The target is the SEA domain of rat transmembrane protease serine 11G.

Target sequence: KTHYYQASFWIPSIKYSSDLSEEQSKLQINLKQKINNEIDVIFQRSSLKHHYVKSQVVNFRPSNDGVKADILIKFQIPRKNADTLRSEADSILNKKLQSSQSFLKRDISLPYLREMNAAQ

Starting nanobody, numbered sequentially rather than by an antibody scheme: EVQLVESGGRLVRTGGSLRLSCAASGFTSSIKLMGWFRQAPGKEREVVAAIKSSSGKTWHADSVKGRFTISRDNAKNTVYLQMNSLKPEDTAVYYCAASLVPLRDIAFYDYWGQGTQVTVSS

The predicted pose of the binder on its target:
Amino acid sequence: KTHYYQASFWIPSIKYSSDLSEEQSKLQINLKQKINNEIDVIFQRSSLKHHYVKSQVVNFRPSNDGVKADILIKFQIPRKNADTLRSEADSILNKKLQSSQSFLKRDISLPYLREMNAAQ
Amino acid sequence: EVQLVESGGRLVRTGGSLRLSCAASGFTSSIKLMGWFRQAPGKEREVVAAIKSSSGKTWHADSVKGRFTISRDNAKNTVYLQMNSLKPEDTAVYYCAASLVPLRDIAFYDYWGQGTQVTVSS
């Protein structure tokens, strides 16, 4: 079964600009690639590596101190194993992104993965 | 679920034209993006064109711009690929695909048709 999760991240090292809202700007493309690559590596080196499919940034938002990014994360996992998927994925992200030196941080206002499904 | 059925693939001569159709059924209101992909023998499946369900905004791969046009008929839940000025390198199995998210990356397309063969002869 396929599972989509939305996550929100904070990037304190980058100032929000109108270029980030412009589709296909160099800044938007490069930042999306950097974020997508970082999330890919996190899950590909985790206990979920065989179930992780891909992540992609869907939106950037301004923040008082930096930029927030909304990311869609796709997993494929047998239905019988899905009950703990969200909590396991949250734990992996939180553990990897706790460092004060991390480029990405969890957005404290949206601190949990939220499943996106047909009923939303 | 969403089901997709392609039709229209056949043999055509170089320079000819062909129109592919893809009928969608099931939970079609959940579809955010539909697209056409193609796969030549021994090659990876590649995106050819995509259309957003909400706005009708289209995207075409550089290799087919000016020659292929994706379009849709919302009343029939049908998406088309008009292929003009066909070349031998367009020979491939063409697949219709649908995504429940508005991301063009192939990894986010969950629904696929069976494919229809297009062959372009010299």

All structures and binding changes described here are computational predictions, not experimental observations.

## Mutant 1: P102→G

From what the model says, P102→G in the binder's CDR3 likely enhances binding. The starting design cannot be placed reliably on the target, and the new glycine makes no lasting contact, so direct interactions do not explain the gain. Proline restricts the backbone while glycine frees it, which may let neighbouring loop residues settle against the target. This mutant becomes the incumbent, the best design so far and the one on which the next mutation is made.

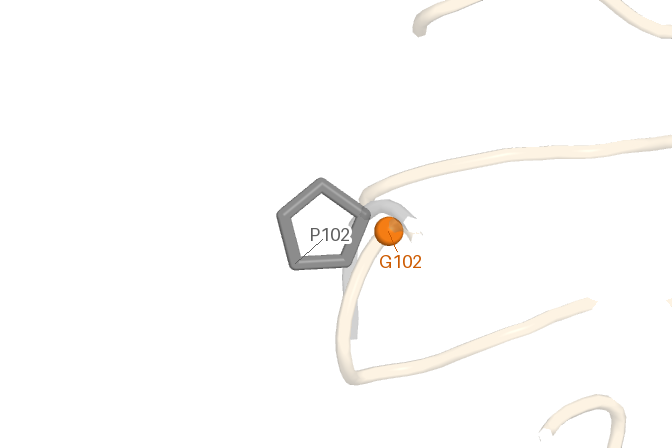
P102→G, with the old residue in gray and the new in orange; target residues are blue in close-ups, but none is near enough to appear here. The close-ups each come from a single predicted structure, whose polar contacts are dashed; the discussion ignores those that don't recur across predictions.

## Mutant 2: L103→F

L103→F, at the next CDR3 position, is worth a look because it is predicted to improve binding. Leucine rests against target strand residues Q56, V58 and L72, and phenylalanine keeps the same partners. Its broad, rigid ring plausibly covers this largely nonpolar patch better. The gain comes even though binder K57 loses a salt bridge to target E23 and binder Y111 loses contact with target Q120. F103 joins G102 in the incumbent.

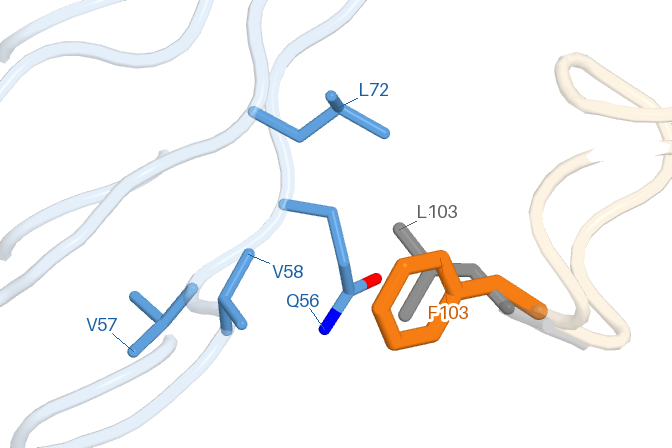
L103→F beside target Q56, V57, V58 and L72.

## Mutant 3: F103→P

With F103→P, computed binding comes out about equal to the incumbent's. Proline meets target Q56, V58 and L72 just as phenylalanine does, which suggests that a nonpolar ring can serve here without being aromatic. Binder K57 and R104 also gain salt bridges to target E23, perhaps offsetting the smaller side chain. The incumbent keeps F103.

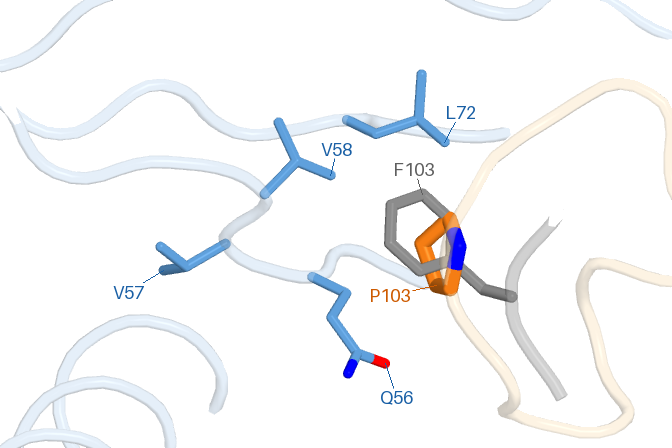
F103→P with target Q56, V57, V58 and L72.

## Mutant 4: F103→H

All told, the F103→H mutant is expected to bind far more weakly than the incumbent. Where phenylalanine covers target Q56, V58 and L72, histidine leaves the model without a dependable binding arrangement. Histidine is also a flat ring, but its nitrogens are costly to bury without hydrogen-bond partners, so polarity is a likely cause.

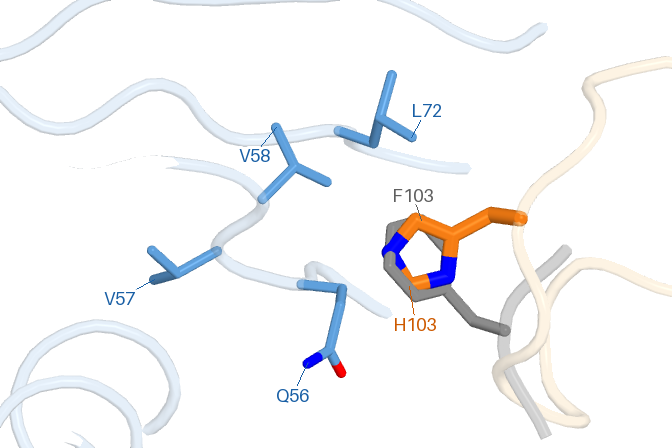
F103→H near target Q56, V57, V58 and L72.

## Mutant 5: K32→N

Versus the incumbent, K32→N in CDR1 is predicted to bind worse. Neither lysine nor asparagine holds a steady contact with the target, and the only change elsewhere is a regained salt bridge from binder K57 to target E23. The contacts do not explain this loss, and K32 stays.

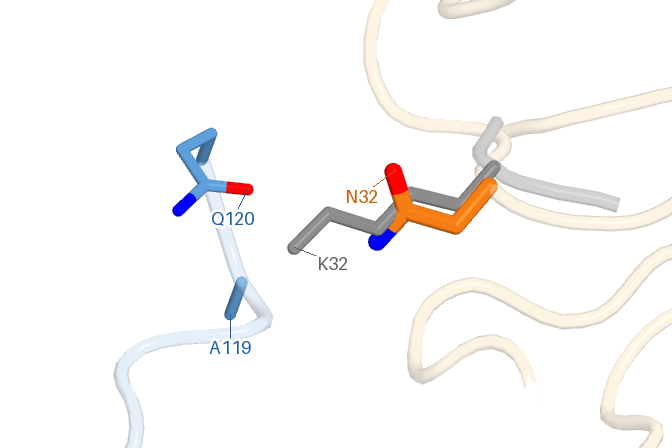
K32→N with target A119 and Q120.

## Mutant 6: F103→T

Going by the model, F103→T likely diminishes binding sharply. The phenylalanine that lies against target Q56, V58 and L72 is gone, and no trustworthy complex emerges. Threonine is short, branches next to the backbone and carries a hydroxyl, so it probably covers the patch poorly. Like histidine, it argues against polarity at this position.

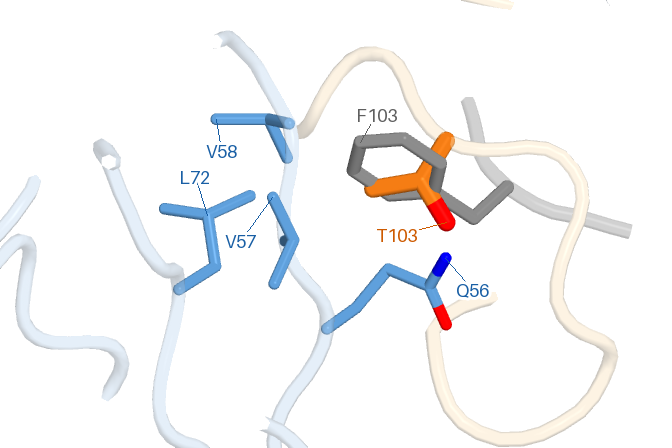
F103→T alongside target Q56, V57, V58 and L72.

## Mutant 7: L100→V

L100→V in CDR3 deserves a look because it leaves predicted binding about where it is. Leucine touches A118 in a target loop, whereas the shorter valine has no consistent partner. That contact alone therefore seems to contribute little. The incumbent is unchanged.

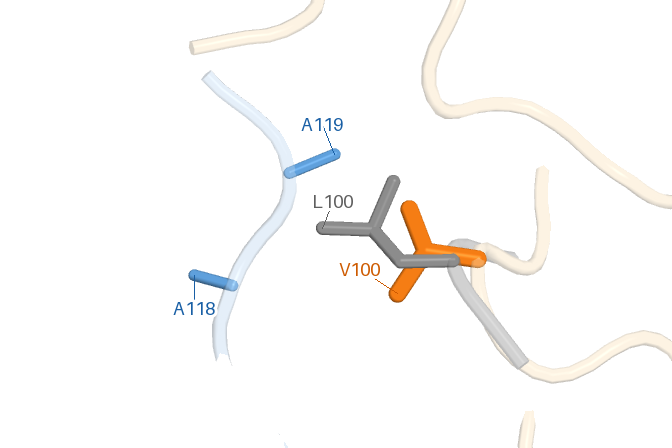
L100→V near target A118 and A119.

## Mutant 8: F108→D

With F108→D in CDR3, modelled binding comes out roughly level with the incumbent's. Phenylalanine nestles among target Y4, K54, Q56, L72 and K74. Aspartate instead hydrogen-bonds to Y4 and forms salt bridges with K54 and K74. A lysine offers both a hydrocarbon stem and a charged tip, so the same site can suit very different partners.

The binder also shifts. Its K52 and K57 gain hydrogen bonds to the backbone of target V58 and S21, respectively, and its W59 meets target Q24. Meanwhile, binder V101 leaves target L72, and binder A107 loses its hold on target K54 and K74. Gains and losses appear to cancel, and F108 stays.

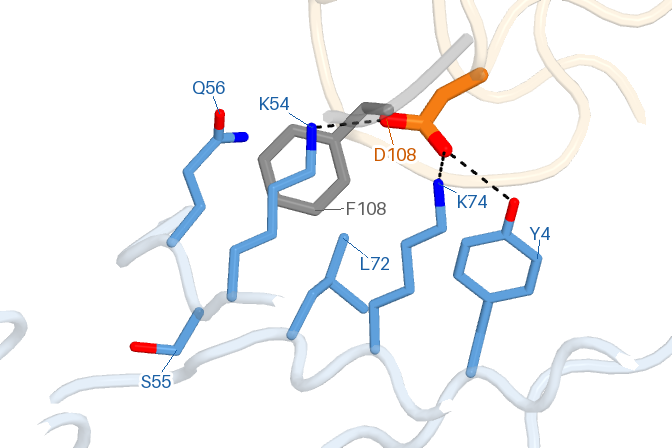
F108→D among target Y4, K54, S55, Q56, L72 and K74.

## Mutant 9: F108→W

Overall, the F108→W mutant is predicted to bind much more weakly. The model can no longer place the binder with confidence, so there are no new contacts to read. Tryptophan may simply be too bulky for the space that phenylalanine fills between target Y4, K54, Q56, L72 and K74.

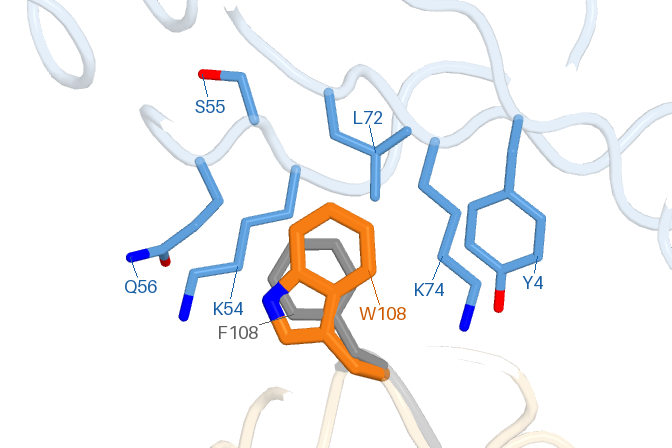
F108→W with target Y4, K54, S55, Q56, L72 and K74.

## Mutant 10: F108→L

Against the incumbent, F108→L is computed to bind far worse. Again, the binder's placement is uncertain. Leucine is hydrophobic, but it has neither phenylalanine's flat face to set against target Y4 and the lysine stems nor aspartate's charge to engage their tips. Hydrophobicity alone seems insufficient here.

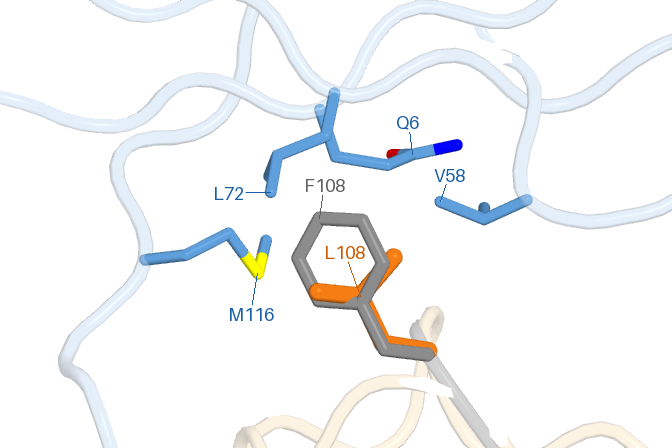
F108→L, with the old binder laid onto the new pose and target Q6, V58, L72 and M116 drawn.

## Mutant 11: F103→M

The model indicates that F103→M likely diminishes binding. Methionine keeps phenylalanine's contacts with target Q56 and V58 but misses L72, and binder F108 comes away from target K74. A flexible chain may cover this patch less well than a ring does.

Binder V101 gains contact with target A118, and binder K57 and R104 form salt bridges to target E23. These bridges also appear in the proline mutant, so they do not by themselves guarantee compensation for losing F103.

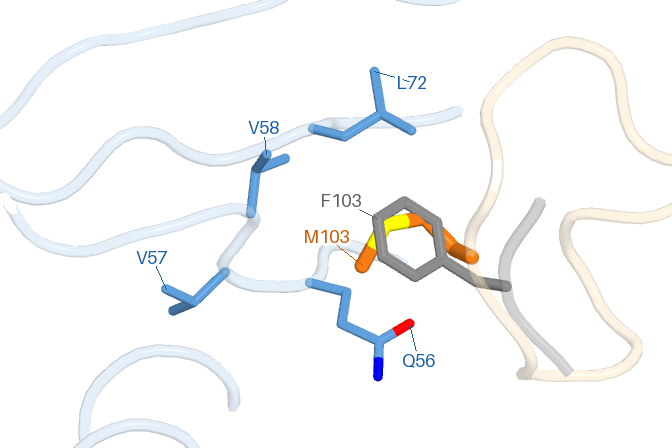
F103→M beside target Q56, V57, V58 and L72.

## Mutant 12: I106→E

I106→E in CDR3 merits attention because it hardly moves predicted binding. Neither side chain engages the target steadily, which probably explains why a charge can replace a hydrocarbon so close to interface residues. The incumbent retains I106.

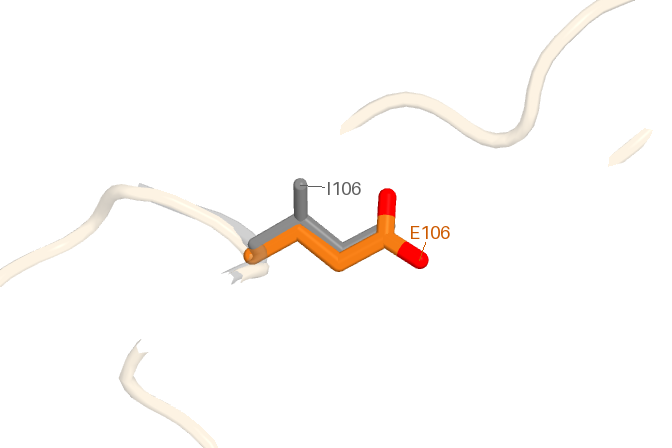
I106→E, with no target residue close enough to draw.

## Mutant 13: L100→I

With L100→I, expected binding comes out about the same as the incumbent's. Isoleucine touches target A118 as leucine does, in keeping with their similar size and chemistry. Binder K57 gains a salt bridge to target E23, and binder Y111 leans on and hydrogen-bonds to target Q120. These additions bring no clear benefit, and the mutation is not carried forward.

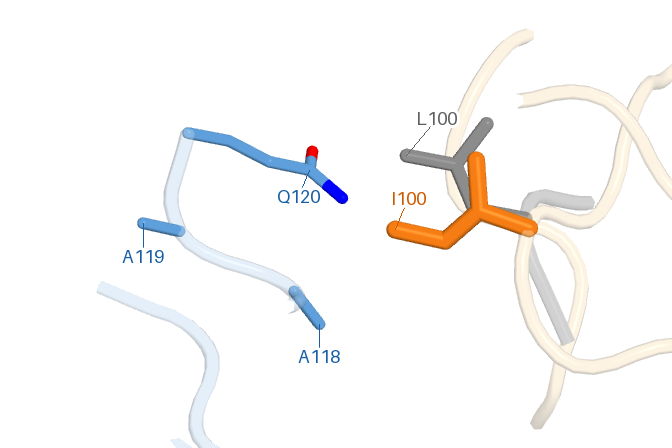
L100→I near target A118, A119 and Q120.

## Mutant 14: D110→Q

All told, the D110→Q mutant binds far more weakly in the model. This CDR3 aspartate sits against target Y4, hydrogen-bonds to it and forms a salt bridge with target K74. With glutamine, no reliable complex is found. Glutamine can still form hydrogen bonds, but it is neutral and longer, so the lost charge, the altered reach or both are probably responsible.

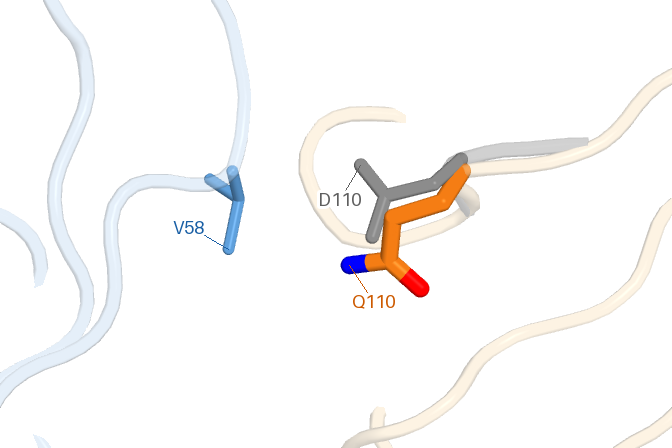
D110→Q, with the old binder laid onto the new pose and target V58 drawn.

## Mutant 15: A107→Y

Compared with the incumbent, A107→Y in CDR3 is predicted to bind worse. Alanine lies against target K54 and hydrogen-bonds through its backbone to target K74. Tyrosine preserves these interactions and also reaches target V53, while binder S29 gains a hydrogen bond to target Q120. However, binder D105 loses its salt bridge to target K54. The large ring may disturb a pairing worth more than the added contacts, and A107 stays.

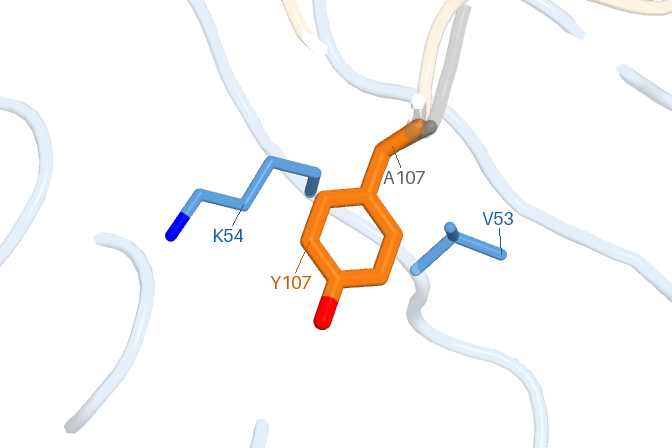
A107→Y with target V53 and K54.

## Mutant 16: L100→W

From what the model says, L100→W likely enhances binding. Leucine reaches only target A118, whereas tryptophan spans Y4, M116, N117 and A118. Valine and isoleucine make little difference here, so the gain plausibly comes from a ring system large enough to bridge the target's strand and loop. W100 enters the incumbent.

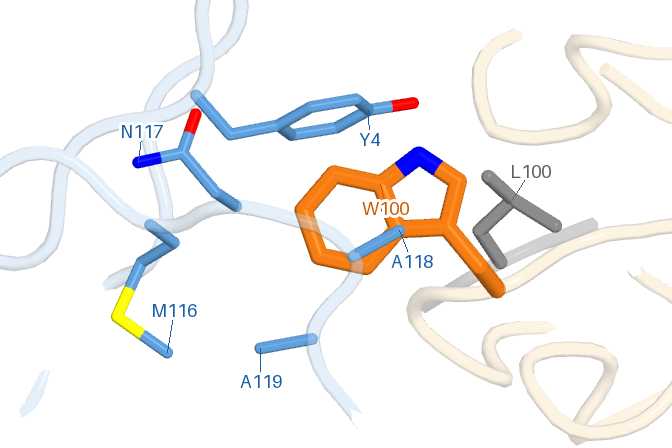
L100→W among target Y4, M116, N117, A118 and A119.

## What the target wants

The best design carries L100→W/P102→G/L103→F. It is predicted to bind far better than the starting nanobody, with moderate confidence in the modelled interface.

Final sequence: EVQLVESGGRLVRTGGSLRLSCAASGFTSSIKLMGWFRQAPGKEREVVAAIKSSSGKTWHADSVKGRFTISRDNAKNTVYLQMNSLKPEDTAVYYCAASWVGFRDIAFYDYWGQGTQVTVSS

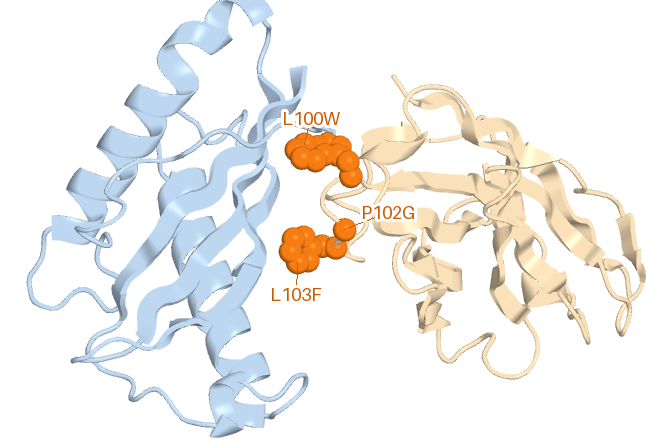
The final complex, with the target in pale blue, the binder in pale orange and the side chains that differ from the start as orange spheres.

The predictions favor an interface carried by CDR3, with CDR1's F27 adding contact with target Q120. They favor a large aromatic at binder position 100 to span target Y4 and the M116–A118 loop, with binder V101 resting on target Y4 and L72 and a flexible glycine at 102. Binder position 103 does best with a nonpolar ring, phenylalanine or proline, over target Q56, V58 and L72.

Around target K54 and K74, the predictions favor keeping the binder's acidic D105 and D110 and its small A107. Binder position 108 takes either a close-fitting phenylalanine or, in a shifted pose, an aspartate that pairs with those lysines.

In the binder, the predictions weigh most heavily against histidine or threonine at 103, tryptophan or leucine at 108, and glutamine at 110. They also disfavor methionine at 103, tyrosine at 107 and, for reasons the contacts do not reveal, asparagine at 32.